# Shaping a minibinder for a protein-tyrosine-phosphatase

Our target was a protein-tyrosine-phosphatase from Halomonadaceae.

Target sequence: MFDSILVVCSGNLCRSPVATALLQVRLPGRVIRSAGLSANLQEGLGVASTARELAEADGLNVQHHRSRSLRREWLENVDLVLVMTESQRLAIGDMAPEATGRTFLFGRWLEGGGPQGVEIPDPYRKSRESYIHVHRLLVNAADEWQRKITL

Starting minibinder: QTKKEIEDDLAFVQLKLFRGAFKIYRRLGAKPKMNVKEMEDELKKLFKKYKKEFRKLGFSDKIFDNYKNLRERLALDPFIKLVKKQ

Computed backbone of the complex, before any changes:
């Protein structure tokens, strides 16, 4: 169940590519891809260096990732849309209202968040400690999605 | 079971139903002659499939007695509009 998953953040550099890799390992045999929502997104970039280092230390392979802008038609063909923040969830709903019921925070099942779950902050241009915090949230969230989907 | 655990289980059952409704929309929306009645009949079958999970969460079978209320609760009207556009 949930054979196609789209993971979305702002820049498609620090969060959604790592979240995608985490889910690919946990949910083999599924099509899991990522994209970004930022109007300032530059396409064709690799995962941000600090995020890539943490991912590689966790045994993930993200070397082939190239950043890309979300296209509206991609939302029509996926079982599940996972976003990092509430504002991104609302933006998906504005772009594609029919996707609202299958758009969730990546942190939906984590403790300590609001009604829609725990938001995963943007570590871009912040400390290494911020990247470590984000990576831990991504790992914990991916574990919960694996548990929910494979029950 | 805590209130959060019940709400999470309900949210996940609703996600499964919504994913199933989306699959029906894609299948029936690709047909040149698909209509809203056919979509509604398939959605009713889908809801009957998940009756046991709703009962397990403490919800009554009355949720399935009124299809319109179920459509609204699951936000299925966007799917119906997309079907009409096909």
């Amino acid at each position: 169940m949930f054979d196609s998953i789209l993971v979305v953040c702002s820049g498609n550099l620090c969060r959604s590519p790592v979240a995608t890799a985490l889910l690919q390992v946990r949910l083999p045999g599924r099509v899991i891809r990522s994209a970004g929502l930022s109007a300032n997104l530059q396409e064709g970039l690799g995962v941000a260096s600090t995020a890539r280092e943490l991912a590689e230390a966790d045994g993930l392979n993200v070397q082939h990732h190239r950043s890309r802008s979300l296209r509206r038609e991609w939302l029509e063909n996926v079982d599940l849309v996972l976003v990092m923040t509430e504002s991104q969830r609302l933006a998906i709903g504005d772009m594609a209202p029919e996707a609202t019921g299958r758009t969730f925070l990546f942190g939906r099942w984590l403790e300590g968040g609001g009604p829609q779950g725990v938001e995963i902050p943007d570590p871009y241009r912040k400390s290494r400690e911020s990247y470590i915090h984000v990576h831990r949230l991504l790992v914990n969230a991916a574990d919960e999605w694996q548990r929910k989907i494979t029950l | 079971q805590t209130k959060k655990e019940i709400e999470d289980d309900l949210a996940f059952v609703q996600l499964k139903l919504f994913r199933g409704a989306f699959k029906i929309y894609r299948r029936l929306g690709a047909k040149p002659k698909m209509n809203v009645k056919e979509m509604e009949d398939e959605l009713k079958k889908l809801f009957k499939k998940y009756k046991k999970e709703f009962r397990k969460l403490g919800f009554s079978d009355k949720i399935f007695d009124n299809y319109k209320n179920l459509r609204e609760r699951l936000a299925l009207d966007p799917f119906i509009k997309l079907v009409k556009k096909q």

None of these binders was made or tested, so every structure and every effect on binding is a computed prediction.

## Trial 1: L15→W

We began in the binder's first helix with L15→W. The starting design, our first baseline, could not be placed reliably on the target, so we could not say what the leucine touched.

The predicted verdict was that the edit destabilized binding, and the baseline stayed. The variant had no dependable placement either. Tryptophan may have been too bulky, but there were no contacts to check that against.

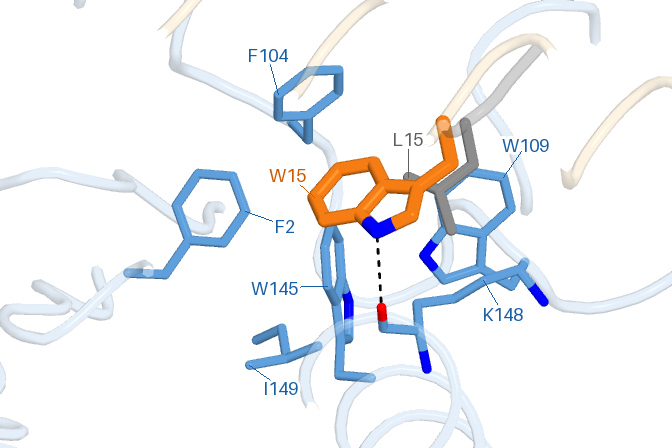
L15→W near target F2, F104, W109 and W145, with the old binder laid onto the new pose, the old side chain gray, the new one orange and target residues blue. Each close-up shows one of several predicted models, with close polar atoms joined by dashes; the discussion ignores those that don't recur across predictions.

## Trial 2: F12→D

One turn earlier in that helix, F12→D exchanged an aromatic ring, its partners likewise unknown, for a short acid.

This was predicted to be a poorer binder than the baseline, and it was dropped. Its position on the target remained uncertain, so a cost from losing hydrophobic surface was only a guess.

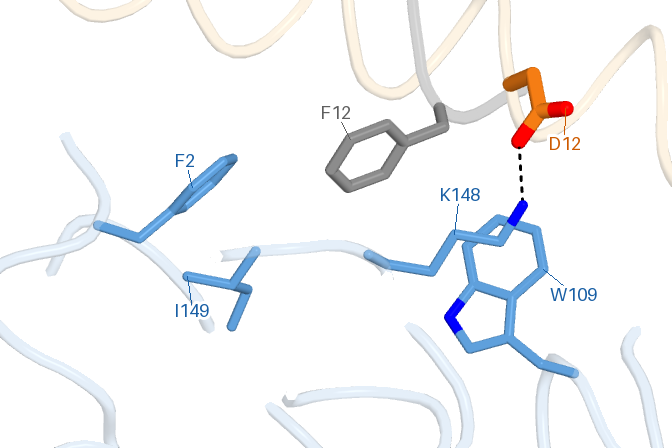
F12→D with target F2, W109, K148 and I149.

## Trial 3: R19→V

Further along the first helix, R19→V replaced a long, positive side chain with a small, branched, hydrophobic one. Again we had no trustworthy contacts for the old residue.

The computed consequence for complex formation was a large gain, and R19→V was carried forward in the new baseline.

Now the binder had a well-defined place, with V19 resting against target M1, F2, D79 and R102. Notice that last neighbor. An arginine here would probably have been crowded, and close to another positive charge. Valine plausibly removed both problems while giving the target's methionine and phenylalanine a nonpolar partner.

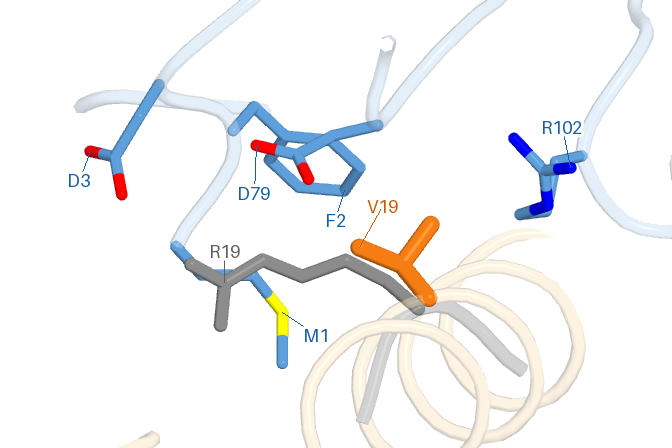
R19→V with target M1, F2, D3, D79 and R102.

## Trial 4: K16→Y/R26→L

Next came K16→Y/R26→L, both in the first helix. Binder K16 lay against target M1 and F2, while binder R26 leaned on target N77 and hydrogen-bonded to its backbone.

According to the prediction, the pair made the binder far worse at holding the target, and it was not kept.

The tyrosine retained the lysine's partners, but the leucine, whose side chain cannot hydrogen-bond, only grazed target E76 and N77. Binder F22 picked up target N77, yet binder L15 and V19 lost target R102, and binder K23 lost its hydrogen bond to target M1. The helix may have shifted, through either edit or both.

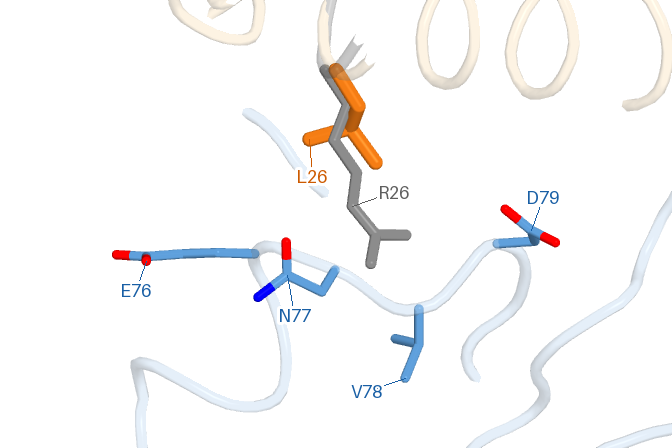
R26→L with target E76, N77, V78 and D79.

## Trial 5: K31→S

K31→S took us into a binder loop, where the lysine formed a salt bridge with target E76 but also sat near the positive target R72.

For binding to the target, the edit was predicted to be about neutral, so the baseline stood. Serine just brushed E76. Giving up an attraction and a repulsion together may have roughly balanced out.

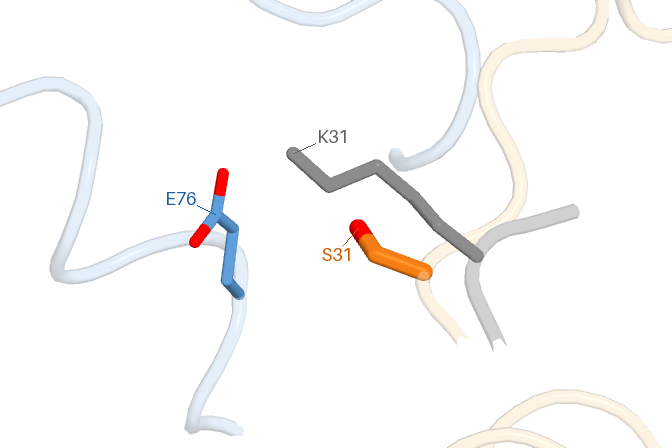
K31→S with target E76.

## Trial 6: E7→D/K23→F

Back in the first helix, we had E7→D/K23→F. Binder E7 scarcely reached target R108. Binder K23 lay against target M1, hydrogen-bonded to its backbone, and formed salt bridges with target D3 and D79.

When the effect on binding was computed, the call was strongly unfavorable, and both edits were discarded. The binder no longer had a reliable placement. Phenylalanine cannot pair with acids as lysine does, which made it the likelier culprit, though the trial did not separate the edits.

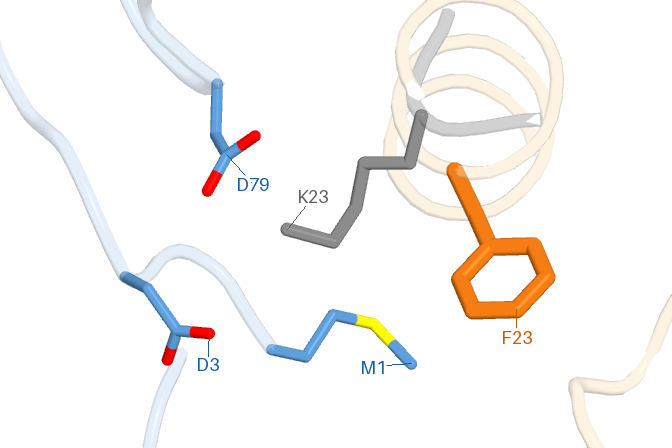
K23→F with target M1, D3 and D79.

## Trial 7: D8→L/A11→F

D8→L/A11→F made the early part of the first helix more hydrophobic. Both old residues touched target W109, and D8 also formed a salt bridge with target R108.

The modelled verdict was a severe destabilization of binding, and the baseline stayed. No convincing complex emerged. Leucine could not supply the salt bridge, and phenylalanine may have overfilled the alanine's space; either could have mattered.

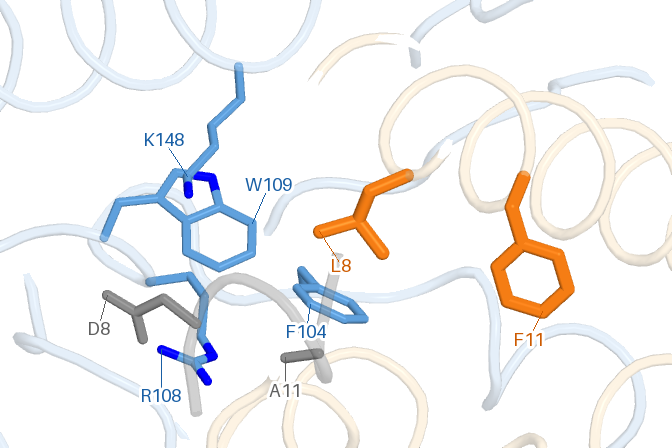
D8→L/A11→F laid onto the earlier design's pose, with target F104, R108, W109 and K148.

## Trial 8: K4→V/F18→Q

K4→V/F18→Q changed two distant points on the first helix. Binder K4 rested on target E111, near the like charge of target R108, and binder F18 lay on target G101.

The variant was expected to be a far poorer binder than the baseline and was set aside.

Valine made no lasting contact, while glutamine still reached G101. Binder L82 gained target E98, but binder L15 and V19 lost target R102. Any relief from charge repulsion was apparently outweighed, perhaps by losing the lysine's reach or the flat ring that covered the glycine.

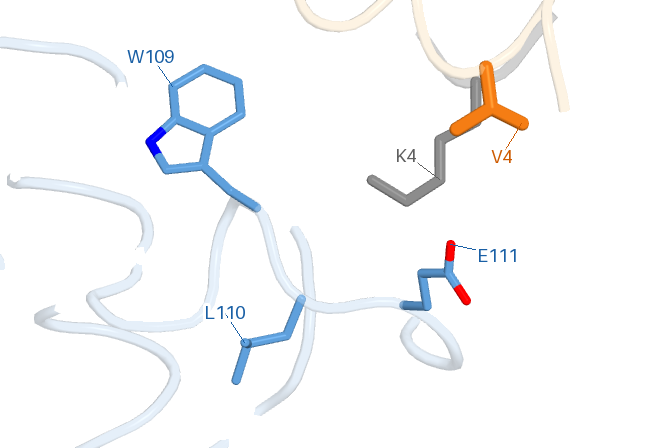
K4→V with target W109, L110 and E111.

## Trial 9: D8→L/V83→F

In D8→L/V83→F, the first edit again removed the acid that paired with target R108 and touched target W109. Binder V83, in the third helix, had no persistent target contact.

The predicted consequence for complex formation was a large loss, and neither edit survived. The binder's placement became uncertain again. Sharing D8→L with trial 7 cast suspicion on the missing salt bridge, although each variant also carried a new, bulky phenylalanine.

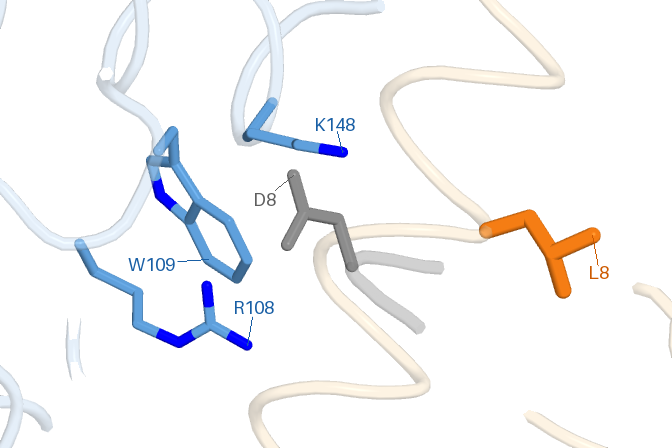
D8→L, with the variant laid onto the earlier design's pose, beside target R108, W109 and K148.

## Trial 10: F12→Q/L82→S

F12→Q/L82→S turned two hydrophobic residues polar. In the baseline, binder F12 nestled against target F2, W109 and K148, and binder L82, in the third helix, met target R89 and Q116.

The prediction had this binder holding the target far less well, so the baseline remained. We got no trustworthy view of new contacts. Glutamine was probably a poor substitute among aromatic neighbors, but the serine could have contributed too.

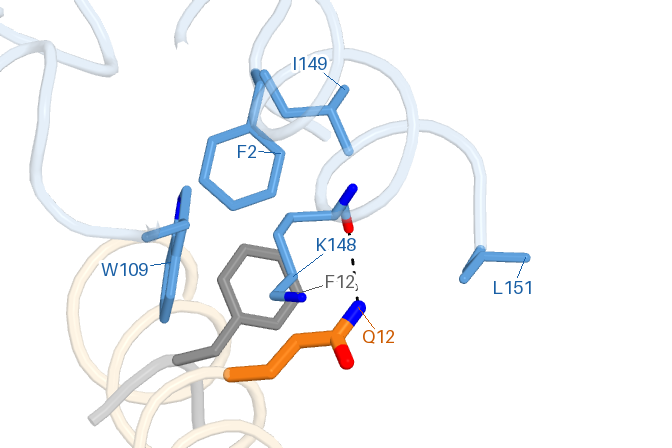
F12→Q with target F2, W109, K148 and I149.

## Trial 11: R26→K

R26→K swapped one positive residue for another late in the first helix, where the arginine touched target N77 and hydrogen-bonded to its backbone.

For predicted binding, the edit was essentially neutral, and arginine stayed. Lysine made hydrogen bonds to target N77 and the backbone of target E76. It seemed that either long, positive hydrogen-bond donor could serve this polar patch.

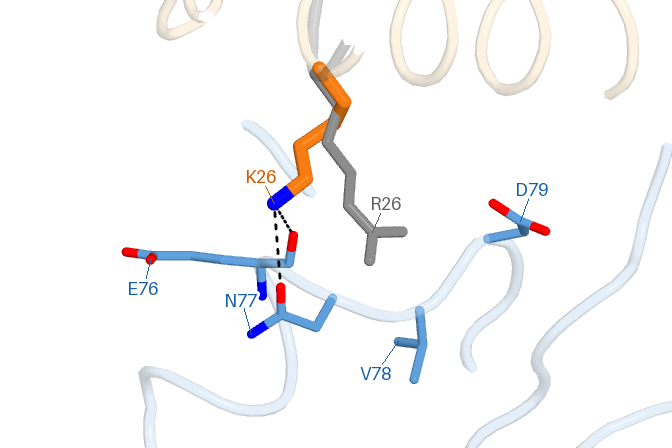
R26→K with target E76, N77, V78 and D79.

## Trial 12: F12→G

F12→G, on its own, removed the binder side chain that lay against target F2, W109 and K148.

The computed call on binding was strongly unfavorable, and the edit was rejected. The binder could no longer be positioned with confidence. Glycine offers no side chain for packing and also tends to loosen helices. Together with the aspartate and glutamine variants, this suggested that position 12 needed a large hydrophobic group.

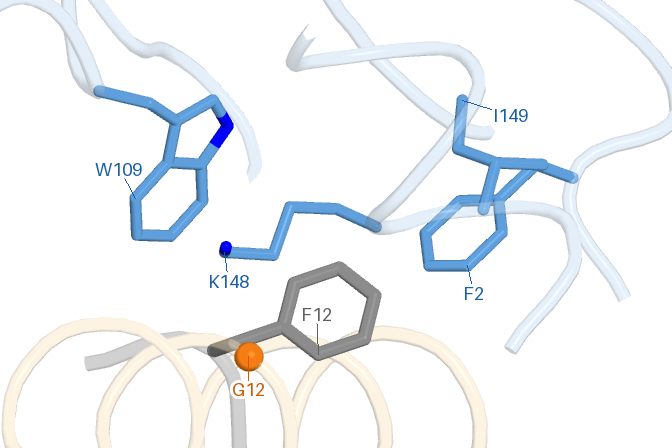
F12→G with target F2, W109, K148 and I149.

## Trial 13: A11→Y/P78→Q

Then came A11→Y/P78→Q. Binder A11 sat against target W109, and binder P78, in the third helix, lightly touched target R89 and Q116.

The predicted verdict was that binding was greatly destabilized, and the baseline held.

Tyrosine reached target F104, R108 and W109, while glutamine found no stable partner. Meanwhile, binder L15 and V19 lost target R102. The large ring may have gained local contacts by wedging the helix out of position, although we could not exclude an effect of replacing the proline.

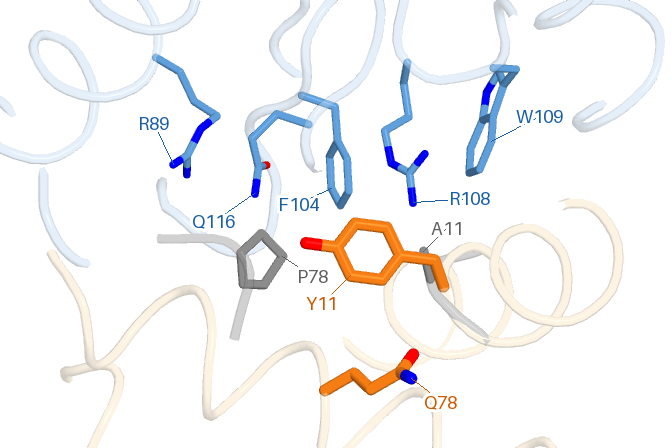
A11→Y/P78→Q with target R89, F104, R108, W109 and Q116.

## Trial 14: A11→L/K16→A

A11→L/K16→A enlarged one side chain of the first helix and trimmed another. The original alanine touched target W109, and the lysine lay along target M1 and F2.

The modelling made this a much poorer binder than the baseline, and it was dropped. It had no well-defined position on the target. Crowding at position 11 would fit all the larger residues tried there, but none was tried alone, and here the lysine's long carbon chain was lost as well.

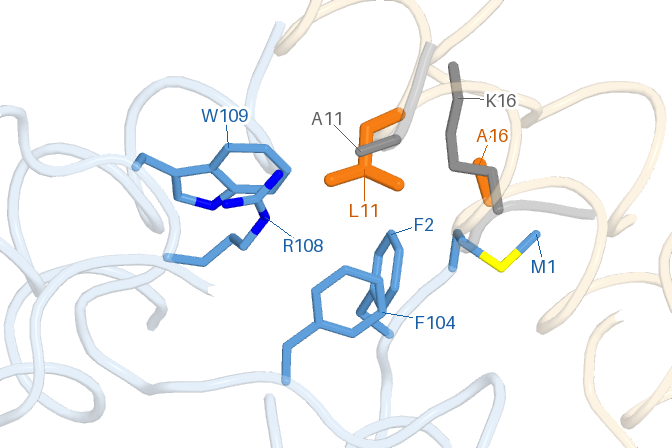
A11→L/K16→A with target M1, F2, F104, R108 and W109.

## Trial 15: L15→K

L15→K put a charge in the middle of the first helix, where the leucine was surrounded by target F2, L80, R102, F104 and W145.

For complex formation, the computed consequence was a large loss, so leucine stayed. The variant could not be placed reliably. Burying a charge among mostly hydrophobic residues, next to an arginine, was probably costly. Recall that tryptophan had also fared worse in the starting design, so size likely mattered too.

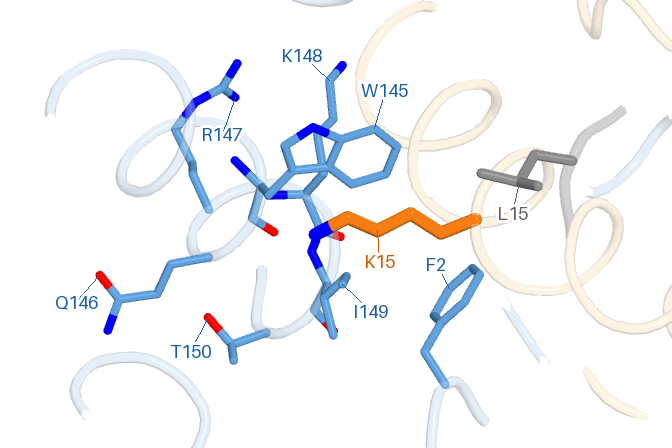
L15→K laid onto the earlier design's pose, with target F2, W145, K148 and I149.

## Trial 16: L70→F/R71→V

L70→F/R71→V altered neighbors in the binder's third helix. Neither old residue was in regular contact with the target.

According to the prediction, the binder became far better at holding the target, and both edits joined R19→V in the baseline.

The contacts did not explain this. Neither new residue steadily touched the target, and binder L57 and F59 actually lost target M1. The binder's own helices may have packed differently, but that was speculation, and neither edit could be credited alone.

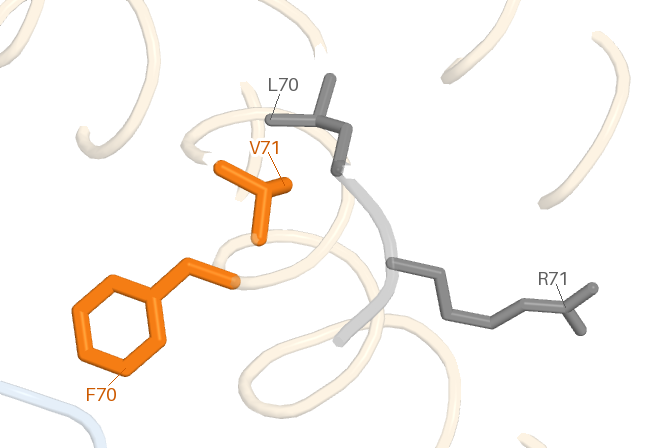
L70→F/R71→V, with the old binder laid onto the new pose and no target residue near enough to be drawn.

## Trial 17: G29→K/A75→L

G29→K/A75→L enlarged two small binder residues, one at the end of the first helix and one in the third. Neither had a consistent partner on the target.

For binding, the pair was predicted to be beneficial, and both edits were carried into the baseline.

The new lysine only skimmed target E76, and the leucine target E98. Elsewhere, binder F18 gained target E98 and R102, and binder F70 reached target G101. Binder V19 lost target R102, and binder F22 and K23 stopped packing against target D79, though K23 kept its salt bridge. Replacing glycine may have steadied the helix, or the interface may have settled differently; the credit belonged to the pair.

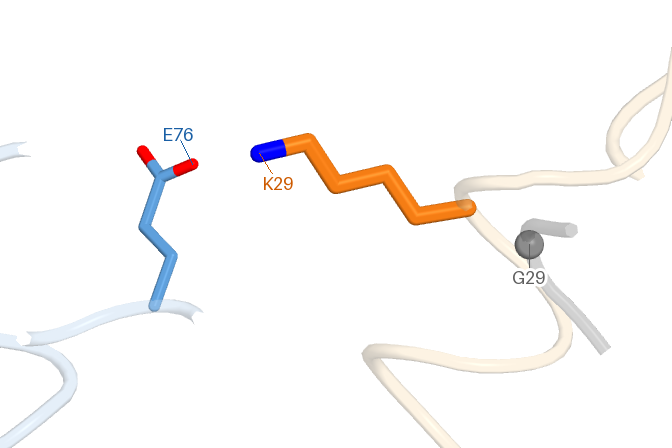
G29→K with target E76.

## Trial 18: D8→L/F12→Q

D8→L/F12→Q returned us to the first helix. Binder D8 paired with target R108 and touched target W109, while binder F12 now lay against target F2, W109, K148 and I149.

The call on predicted binding was strongly unfavorable, and the baseline was unchanged.

Leucine kept W109 but lost the salt bridge. Glutamine touched only K148, hydrogen-bonding to its backbone. Binder K4 lost its hold on target E111 and the backbone of target W109, and binder D9 lost its salt bridge to target K148. This end of the helix seemed to have loosened, and a new hydrogen bond from binder R26 to the backbone of target N77 did not compensate.

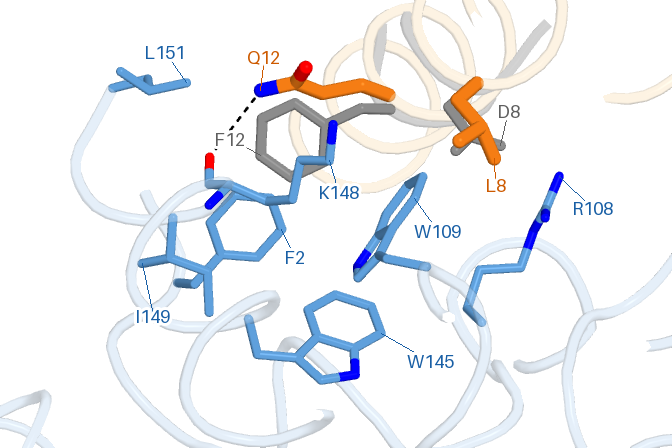
D8→L/F12→Q with target F2, R108, W109, K148 and I149.

## What this target wants from a binder

The best design carried R19→V/G29→K/L70→F/R71→V/A75→L. It was predicted to bind far better than the start, with a confidently modelled interface.

Final sequence: QTKKEIEDDLAFVQLKLFVGAFKIYRRLKAKPKMNVKEMEDELKKLFKKYKKEFRKLGFSDKIFDNYKNFVERLLLDPFIKLVKKQ

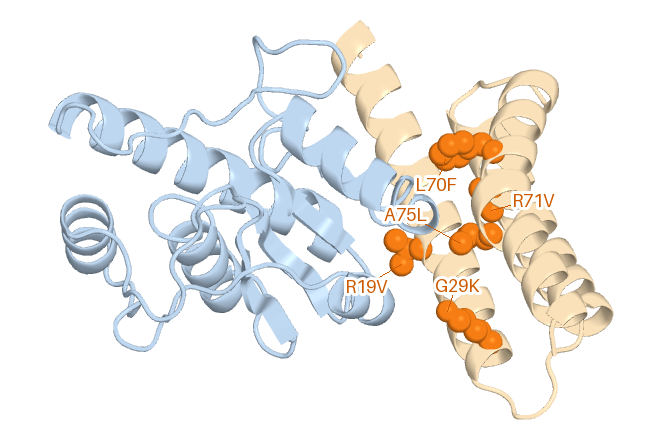
The whole final complex, with the target pale blue, the binder pale orange and side chains that differ from the start as orange spheres.

The predictions favored an interface carried by the binder's first helix, with a hydrophobic center. That meant an aromatic ring at position 12 against target F2 and W109, leucine at 15 among target F2, L80, F104 and W145, and compact valine at 19 beside target M1 and F2. Single edits supported each choice. Binder A11, K16, F18 and F22 extended that surface, and paired edits hinted that position 11 should stay small.

Around the center, the favored design matched charges: binder D8 and D9 faced target R108 and K148, binder K23 faced target D3 and D79, and binder R26 faced target D79. Lysine did about as well at 26, and the charge at 31 appeared dispensable. In the third helix, binder F70 and L74 met target G101 and T100, and paired edits involving that helix helped despite little direct contact.

The predictions argued against aspartate or glycine at 12, lysine or tryptophan at 15, and arginine at 19. Less directly, through paired edits, they also disfavored glutamine at 12, bulk at 11, and hydrophobic replacements for binder D8 and K23.